Nanobody substitutions against a ribonuclease P protein

The nanobody covered a surface of the ribonuclease P protein component from the Nitrospinae/Tectomicrobia group where a proline-containing loop lay beside helical segments. All structures and binding outcomes here were computed, with no experimental measurements behind them.

Target sequence: MRIRRGAEFALVLRKGRKRGNPLFTLHILRTEGAAVRLGVIASRGAGGAVQRNRAKRLLREAFRRLRPGLPPGLDMVAVAKRPLAEAGLSDVEGALRDALDRSGR

Starting nanobody (VHH) sequence: EVQLVESGGGLVQPGGSLTLSCAASGSSVSRYTMAWYRQAPGKKRELVAGILPKGLKWYMDSVKGRFTISRDNAKNSVYLQMNSLRAEDTAVYYCAAHGYVEGVWRNYWGQGTLVTVSS

Predicted structure:
């Protein structure tokens, strides 16, 4: 499930909690509905066109693997960083899971 | 199990340089994405720089051209060379390792080293 409208992206970026790591920054916003949605932003800072497309694909695939275990009512936006396109899927999935895990150190 | 110990922090004048070191023990960090984070008083911790196992690097915009992250897997260590330091770089700097250990995503953090940039 994807966030498709610019206003929805903007709301998550403005109001969501931020969790950064070397691959991406994740913005997380709790919502009232049942949907669990991910939007992906990969600007020129994330690489050339090939790298940006790969980054989006990796994040979406990692999200597909995690989605069944997530609680309802989540809108998320991941802002890709340059290293993301060179990461393995397992590392992207692990980083995404970690960003969603609120357990403290 | 990985332990991370930062060193190299201290007091330096604006325009000065410091090298931060992060020594890992327990297990090899060669398969981990390594990172430096910093936290100034009253502010949220922020990612400063990262380096993937294969060596690809990332820097926050405000430190590009001034800071260099590197790793030496033979010494199980990660470094942050900080040049042209500014007052706004004052913070506690933390080393972190991110990756899988025995099928579990792990985050390891050091205790931090204080960098103070002051006249």

Numbering ran sequentially along each chain, without an antibody scheme. Each round made substitutions in the binder and compared the result with the reference, meaning the best design up to that point. Only variants that improved on the reference were carried forward.

Round 1 introduced p.Thr33Val in CDR1, where threonine had rested against target Pro22. The variant was predicted to engage the target less tightly than the reference. No reliable binding pose emerged. Since valine is similar in shape to threonine, the missing hydroxyl may have mattered.

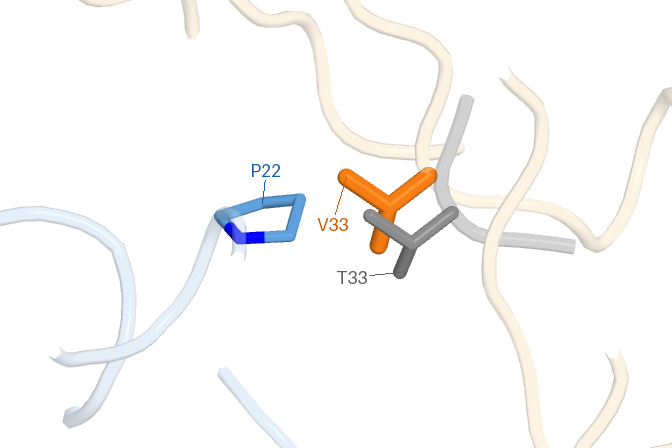
Binder p.Thr33Val beside target Pro22, with the old side chain gray, the new one orange and the target blue. Each close-up shows one of several predicted models, with close polar atoms joined by dashes; the description keeps to bonds found in a majority of the models.

Round 2 tested p.Leu52Val + p.Trp105His. In CDR2, Leu52 had touched target Pro83 and Glu86. In CDR3, Trp105 had covered target Asp91, Gly94, Ala95 and Asp98, hydrogen bonding to the Gly94 backbone. As modelled, the pair left the binder about as sticky as before. Val52 kept Pro83, His105 reached only Gly94, and binder Lys54 picked up Glu86, possibly offsetting the losses.

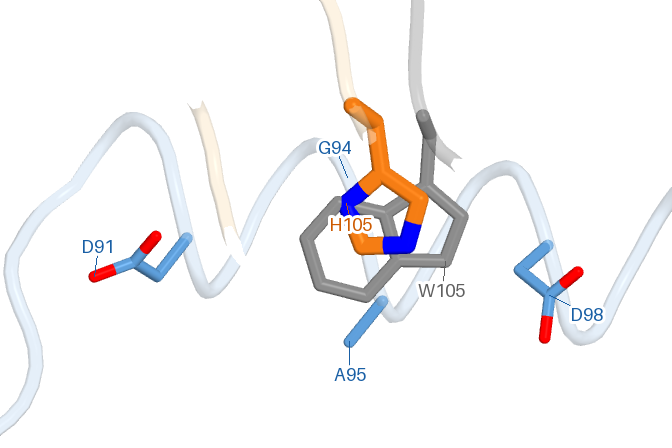
Binder p.Trp105His with target Asp91, Gly94, Ala95 and Asp98.

Round 3 made p.Trp105Lys, replacing the same ring on the target helix around Gly94. The substitution was predicted to be highly detrimental to binding. The complex could not be placed with confidence. A flexible chain probably could not replace a flat ring, even with acidic target residues near its positive charge.

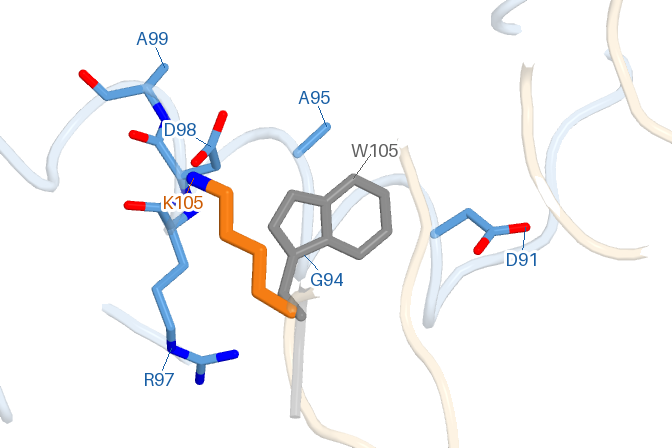
Binder p.Trp105Lys laid onto the reference pose, near target Asp91, Gly94 and Asp98.

Round 4 applied p.Thr33Ser to the threonine against target Pro22. It was expected to weaken binding, and the pose was uncertain. Serine keeps the hydroxyl but lacks the methyl group, so together with valine it suggested that the site used both features of threonine.

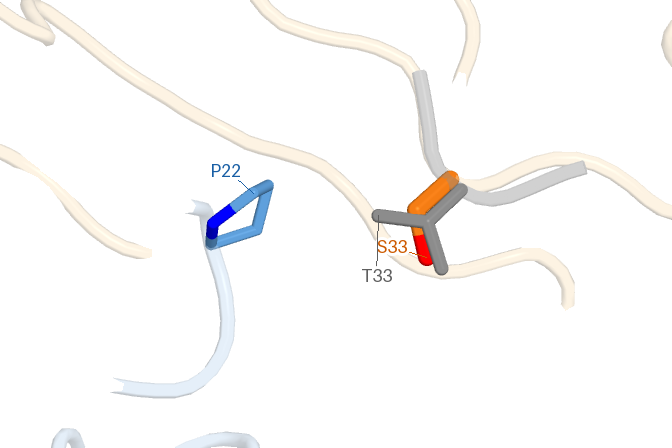
Binder p.Thr33Ser beside target Pro22.

Round 5 combined p.Gly50Arg + p.Leu56Tyr in CDR2. Gly50 had grazed target Pro22, while Leu56 had leaned on target Pro83 and Glu86. The computed verdict on binding was much worse. No dependable pose was found, and either larger side chain could have crowded the interface.

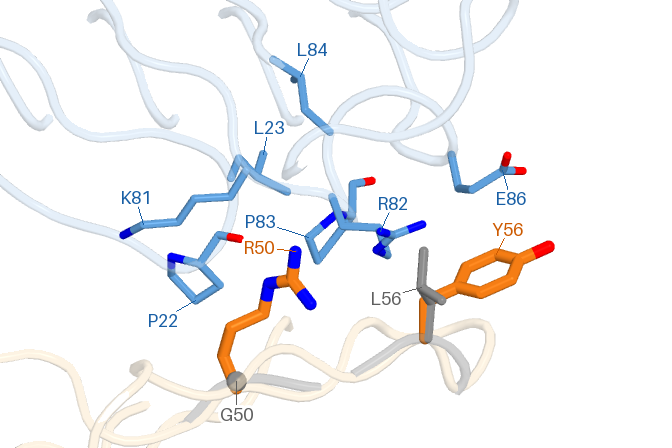
Binder p.Gly50Arg + p.Leu56Tyr laid onto the reference pose, near target Pro22, Pro83 and Glu86.

Round 6 tried p.Leu52Tyr at the leucine contacting target Pro83 and Glu86. For the modelled complex, this was a strongly affinity-reducing change. The new contacts were unresolved, but a rigid ring plausibly needed more room than the site offered.

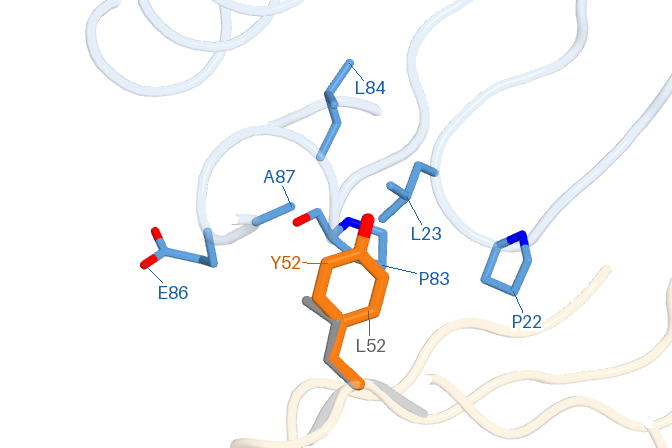
Binder p.Leu52Tyr laid onto the reference pose, near target Leu23, Pro83 and Glu86.

Round 7 isolated p.Gly50Arg, at the glycine lightly touching target Pro22. This binder was predicted to engage the target far less tightly than the reference, with no credible pose. Arginine alone was therefore enough for a large loss, probably because glycine had allowed a close approach to the target loop.

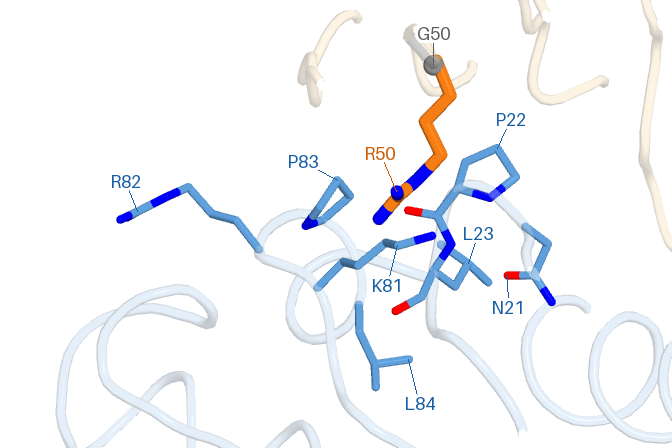
Binder p.Gly50Arg laid onto the reference pose, near target Asn21, Pro22 and Pro83.

Round 8 brought p.Leu52His + p.Leu56Phe to the leucines that shared target Pro83 and Glu86. In the prediction, the pair rendered the binder far less sticky. Its placement was unreliable. Rings may have fitted this patch poorly, though neither substitution could be blamed individually.

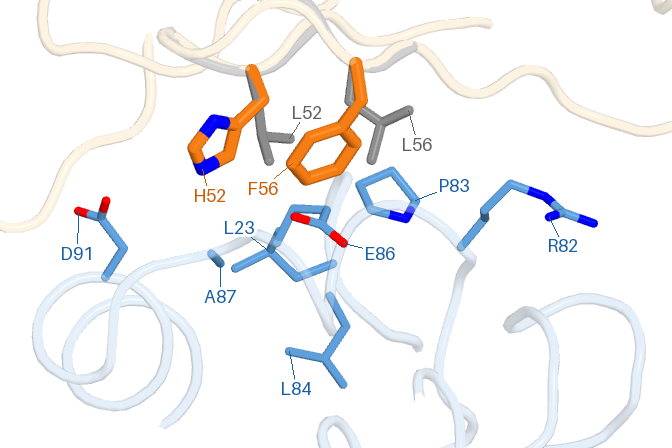
Binder p.Leu52His + p.Leu56Phe laid onto the reference pose, near target Arg82, Pro83 and Glu86.

Round 9 introduced p.Trp58Arg in CDR2, where tryptophan had lain against target Lys81 and Pro83. Relative to the reference, it was computed to be very detrimental to binding. No trustworthy pose resulted. Arginine presumably gave up broad aromatic packing while bringing positive charge toward Lys81.

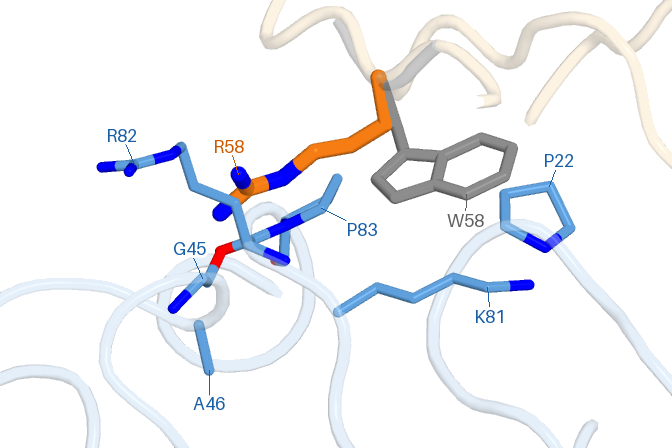
Binder p.Trp58Arg laid onto the reference pose, near target Lys81, Arg82 and Pro83.

Round 10 tested p.Leu52Arg, again replacing the leucine on target Pro83 and Glu86. It was expected to weaken binding greatly, and the binding geometry was left unsettled. Arginine can pair with glutamate, but its length probably outweighed any such attraction here.

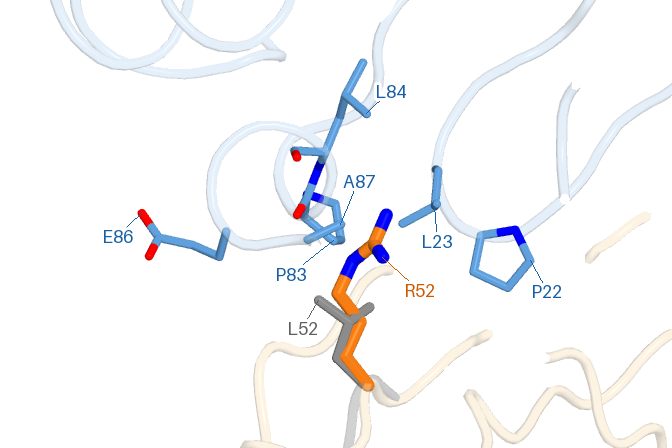
Binder p.Leu52Arg laid onto the reference pose, near target Leu23, Pro83 and Glu86.

Round 11 made p.Lys57Phe at a CDR2 lysine that had only brushed target Pro83. The predicted verdict was improved binding, and the variant became the reference. Phe57 was just as peripheral, so its own contacts did not explain the gain. Binder Tyr100 newly reached target Gly94, perhaps reflecting a small shift in how the nanobody sat.

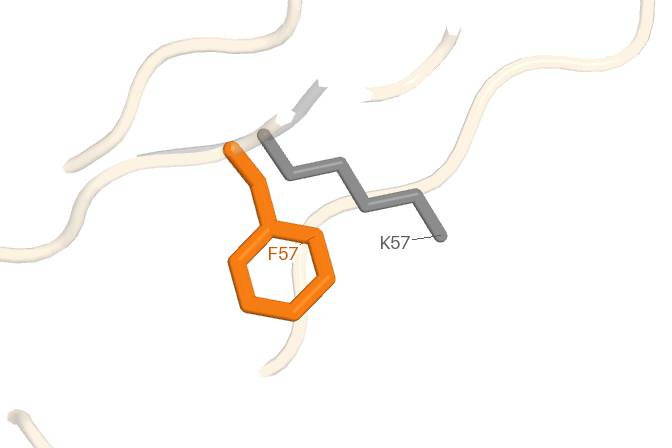
Close-up of p.Lys57Phe in the binder, with no target residue near enough to draw.

Round 12 paired p.Lys54Tyr + p.Tyr100Thr. Lys54 in CDR2 had skimmed target Glu86, and Tyr100 in CDR3 had contacted target Ser90, Asp91 and Gly94. In the modelled complex the change was roughly affinity-neutral, and it was not kept. Tyr54 made no consistent contact. Thr100 sat against Ser90 and hydrogen bonded to its backbone and to Asp91, so polar interactions may have replaced ring packing.

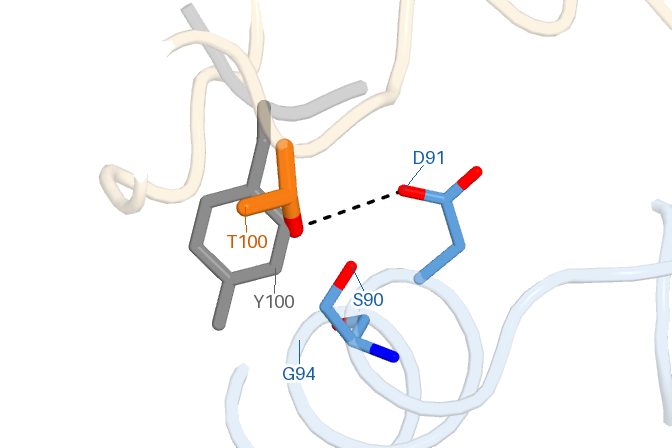
Binder p.Tyr100Thr with target Ser90, Asp91 and Gly94.

Round 13 tried p.Leu52Trp, where leucine now touched target Leu23 and Pro83. The binder bearing it was predicted to hold the target far less tightly than the reference. It had no convincing pose, and as with tyrosine and arginine, excess bulk was the likely cause.

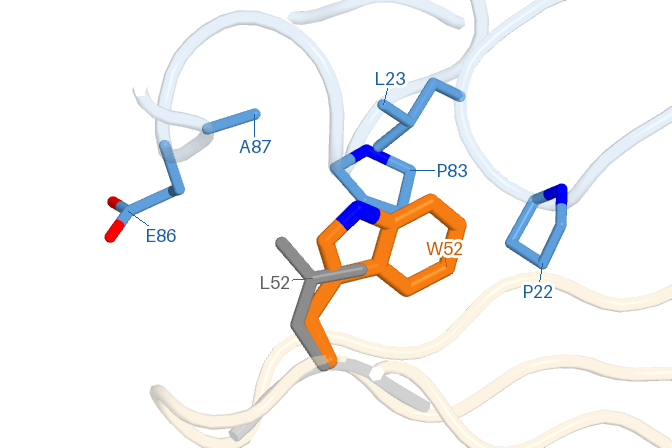
Binder p.Leu52Trp laid onto the reference pose, near target Leu23, Pro83 and Glu86.

Round 14 tested p.Leu52Val + p.Trp105Tyr. Leu52 had met target Leu23 and Pro83, and Trp105 had spanned target Asp91, Gly94, Ala95 and Asp98. The pair made the modelled binder stickier, and both substitutions joined Phe57 in the reference. Val52 retained Pro83, and Tyr105 retained all but Asp91. Binder Lys54 gained target Glu86, while binder Tyr100 lost Asp91. Smaller side chains may have fitted more easily, but this round could not separate their effects.

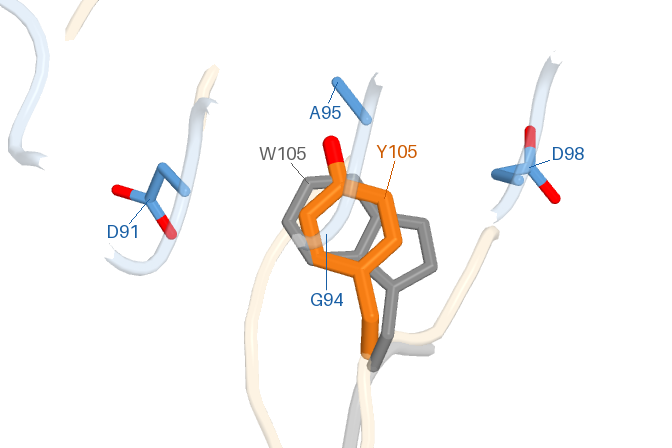
Binder p.Trp105Tyr with target Asp91, Gly94, Ala95 and Asp98.

Round 15 applied p.Tyr105Trp, reverting the tyrosine on target Gly94, Ala95 and Asp98. This was predicted to be about neutral for binding, so Tyr105 stayed. Tryptophan recovered target Asp91 without evident benefit. The two rings appeared interchangeable, which pointed to Val52 as the source of the preceding gain.

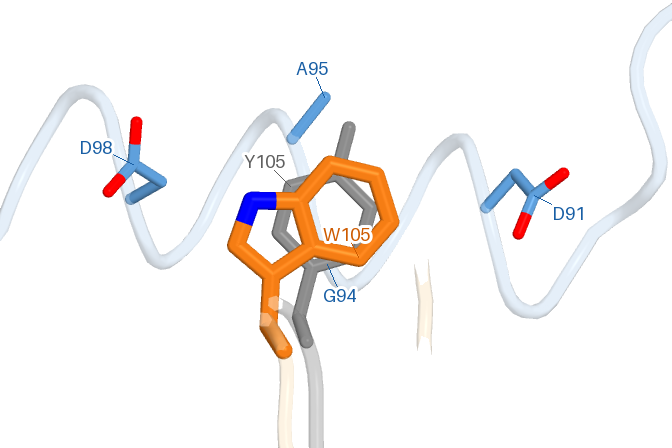
Binder p.Tyr105Trp with target Asp91, Gly94, Ala95 and Asp98.

Round 16 examined p.Leu56Tyr alone, at a leucine now resting on target Arg82, Pro83 and Glu86. It was expected to weaken binding. Tyrosine touched the same residues, but binder Lys54 lost its contact with Glu86, suggesting that the ring disturbed nearby packing.

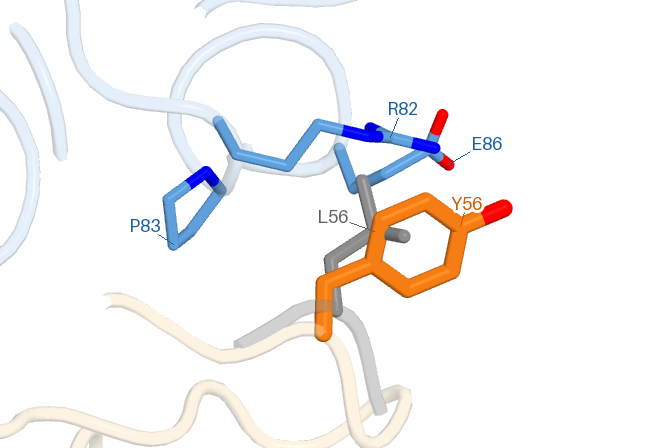
Binder p.Leu56Tyr with target Arg82, Pro83 and Glu86.

Round 17 made p.Leu56Val at that same leucine on target Arg82, Pro83 and Glu86. The computed verdict was improved binding, and Val56 entered the reference. Its contact partners were unchanged and offered no explanation, although a shorter, less flexible side chain may have settled against them more readily.

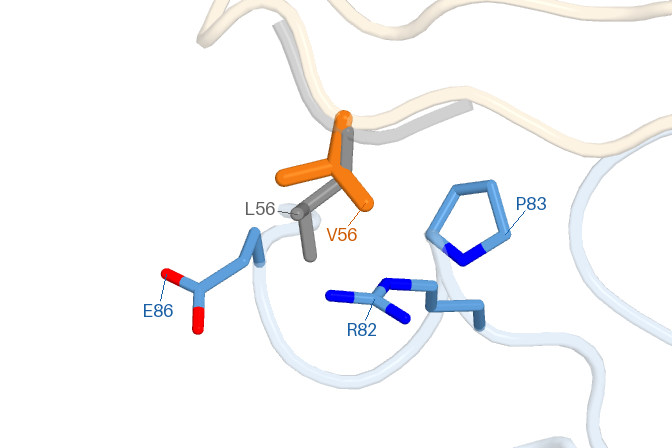
Binder p.Leu56Val with target Arg82, Pro83 and Glu86.

Round 18 combined p.Trp58Phe + p.Tyr105Phe. Trp58 had covered target Lys81 and Pro83, and Tyr105 had lain along target Gly94, Ala95 and Asp98. The pair was predicted to be a strongly affinity-reducing change, and no reliable complex emerged. The smaller ring at binder position 58, the lost hydroxyl at 105, or both could have been responsible.

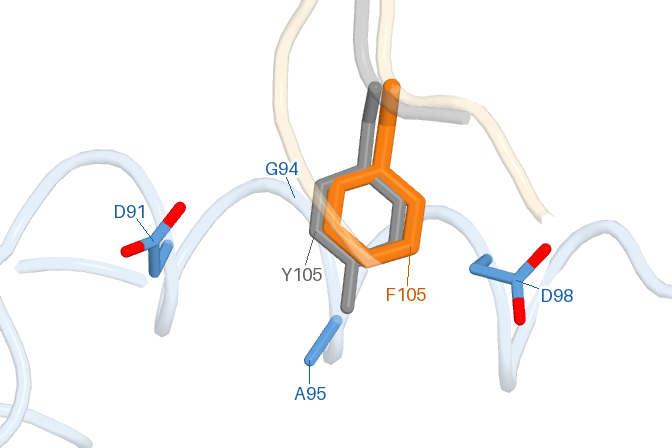
Binder p.Tyr105Phe laid onto the reference pose, near target Gly94, Ala95 and Asp98.

The best design overall was the reference from round 17, carrying p.Leu52Val + p.Leu56Val + p.Lys57Phe + p.Trp105Tyr. It was predicted to bind far better than the start, and its interface was modelled with confidence.

Final sequence: EVQLVESGGGLVQPGGSLTLSCAASGSSVSRYTMAWYRQAPGKKRELVAGIVPKGVFWYMDSVKGRFTISRDNAKNSVYLQMNSLRAEDTAVYYCAAHGYVEGVYRNYWGQGTLVTVSS

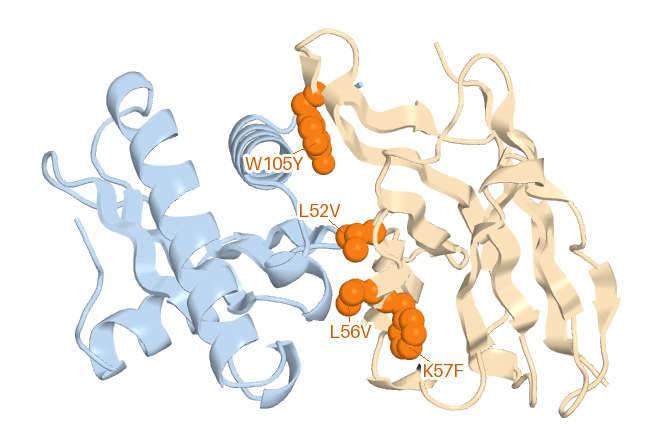
The whole final complex, with the target pale blue, the binder pale orange and the substituted side chains as orange spheres.

Taken together, the predictions favored a close fit around target Pro22 and Pro83. Binder Thr33, Leu47 and His98 surrounded Pro22, with threonine preferred to valine or serine at 33 and glycine to arginine at nearby position 50. Against Pro83, they favored compact aliphatic side chains at binder positions 52 and 56, valine being the best tried, alongside the broad ring of Trp58. At binder position 57, phenylalanine was preferred to lysine despite little direct contact.

Along the target helix from Ser90 to Asp98, the predictions favored tyrosine or tryptophan at binder position 105. Binder position 100 accepted tyrosine or, in a paired change, a hydrogen-bonding threonine. Binder Asn107 hydrogen bonded to target Asp98 but, like Leu47 and His98, was never varied. The changes to avoid, by these predictions, were bulky residues at binder positions 50, 52 and 56, long positive side chains in place of the rings at 58 and 105, and phenylalanine at both of those positions together.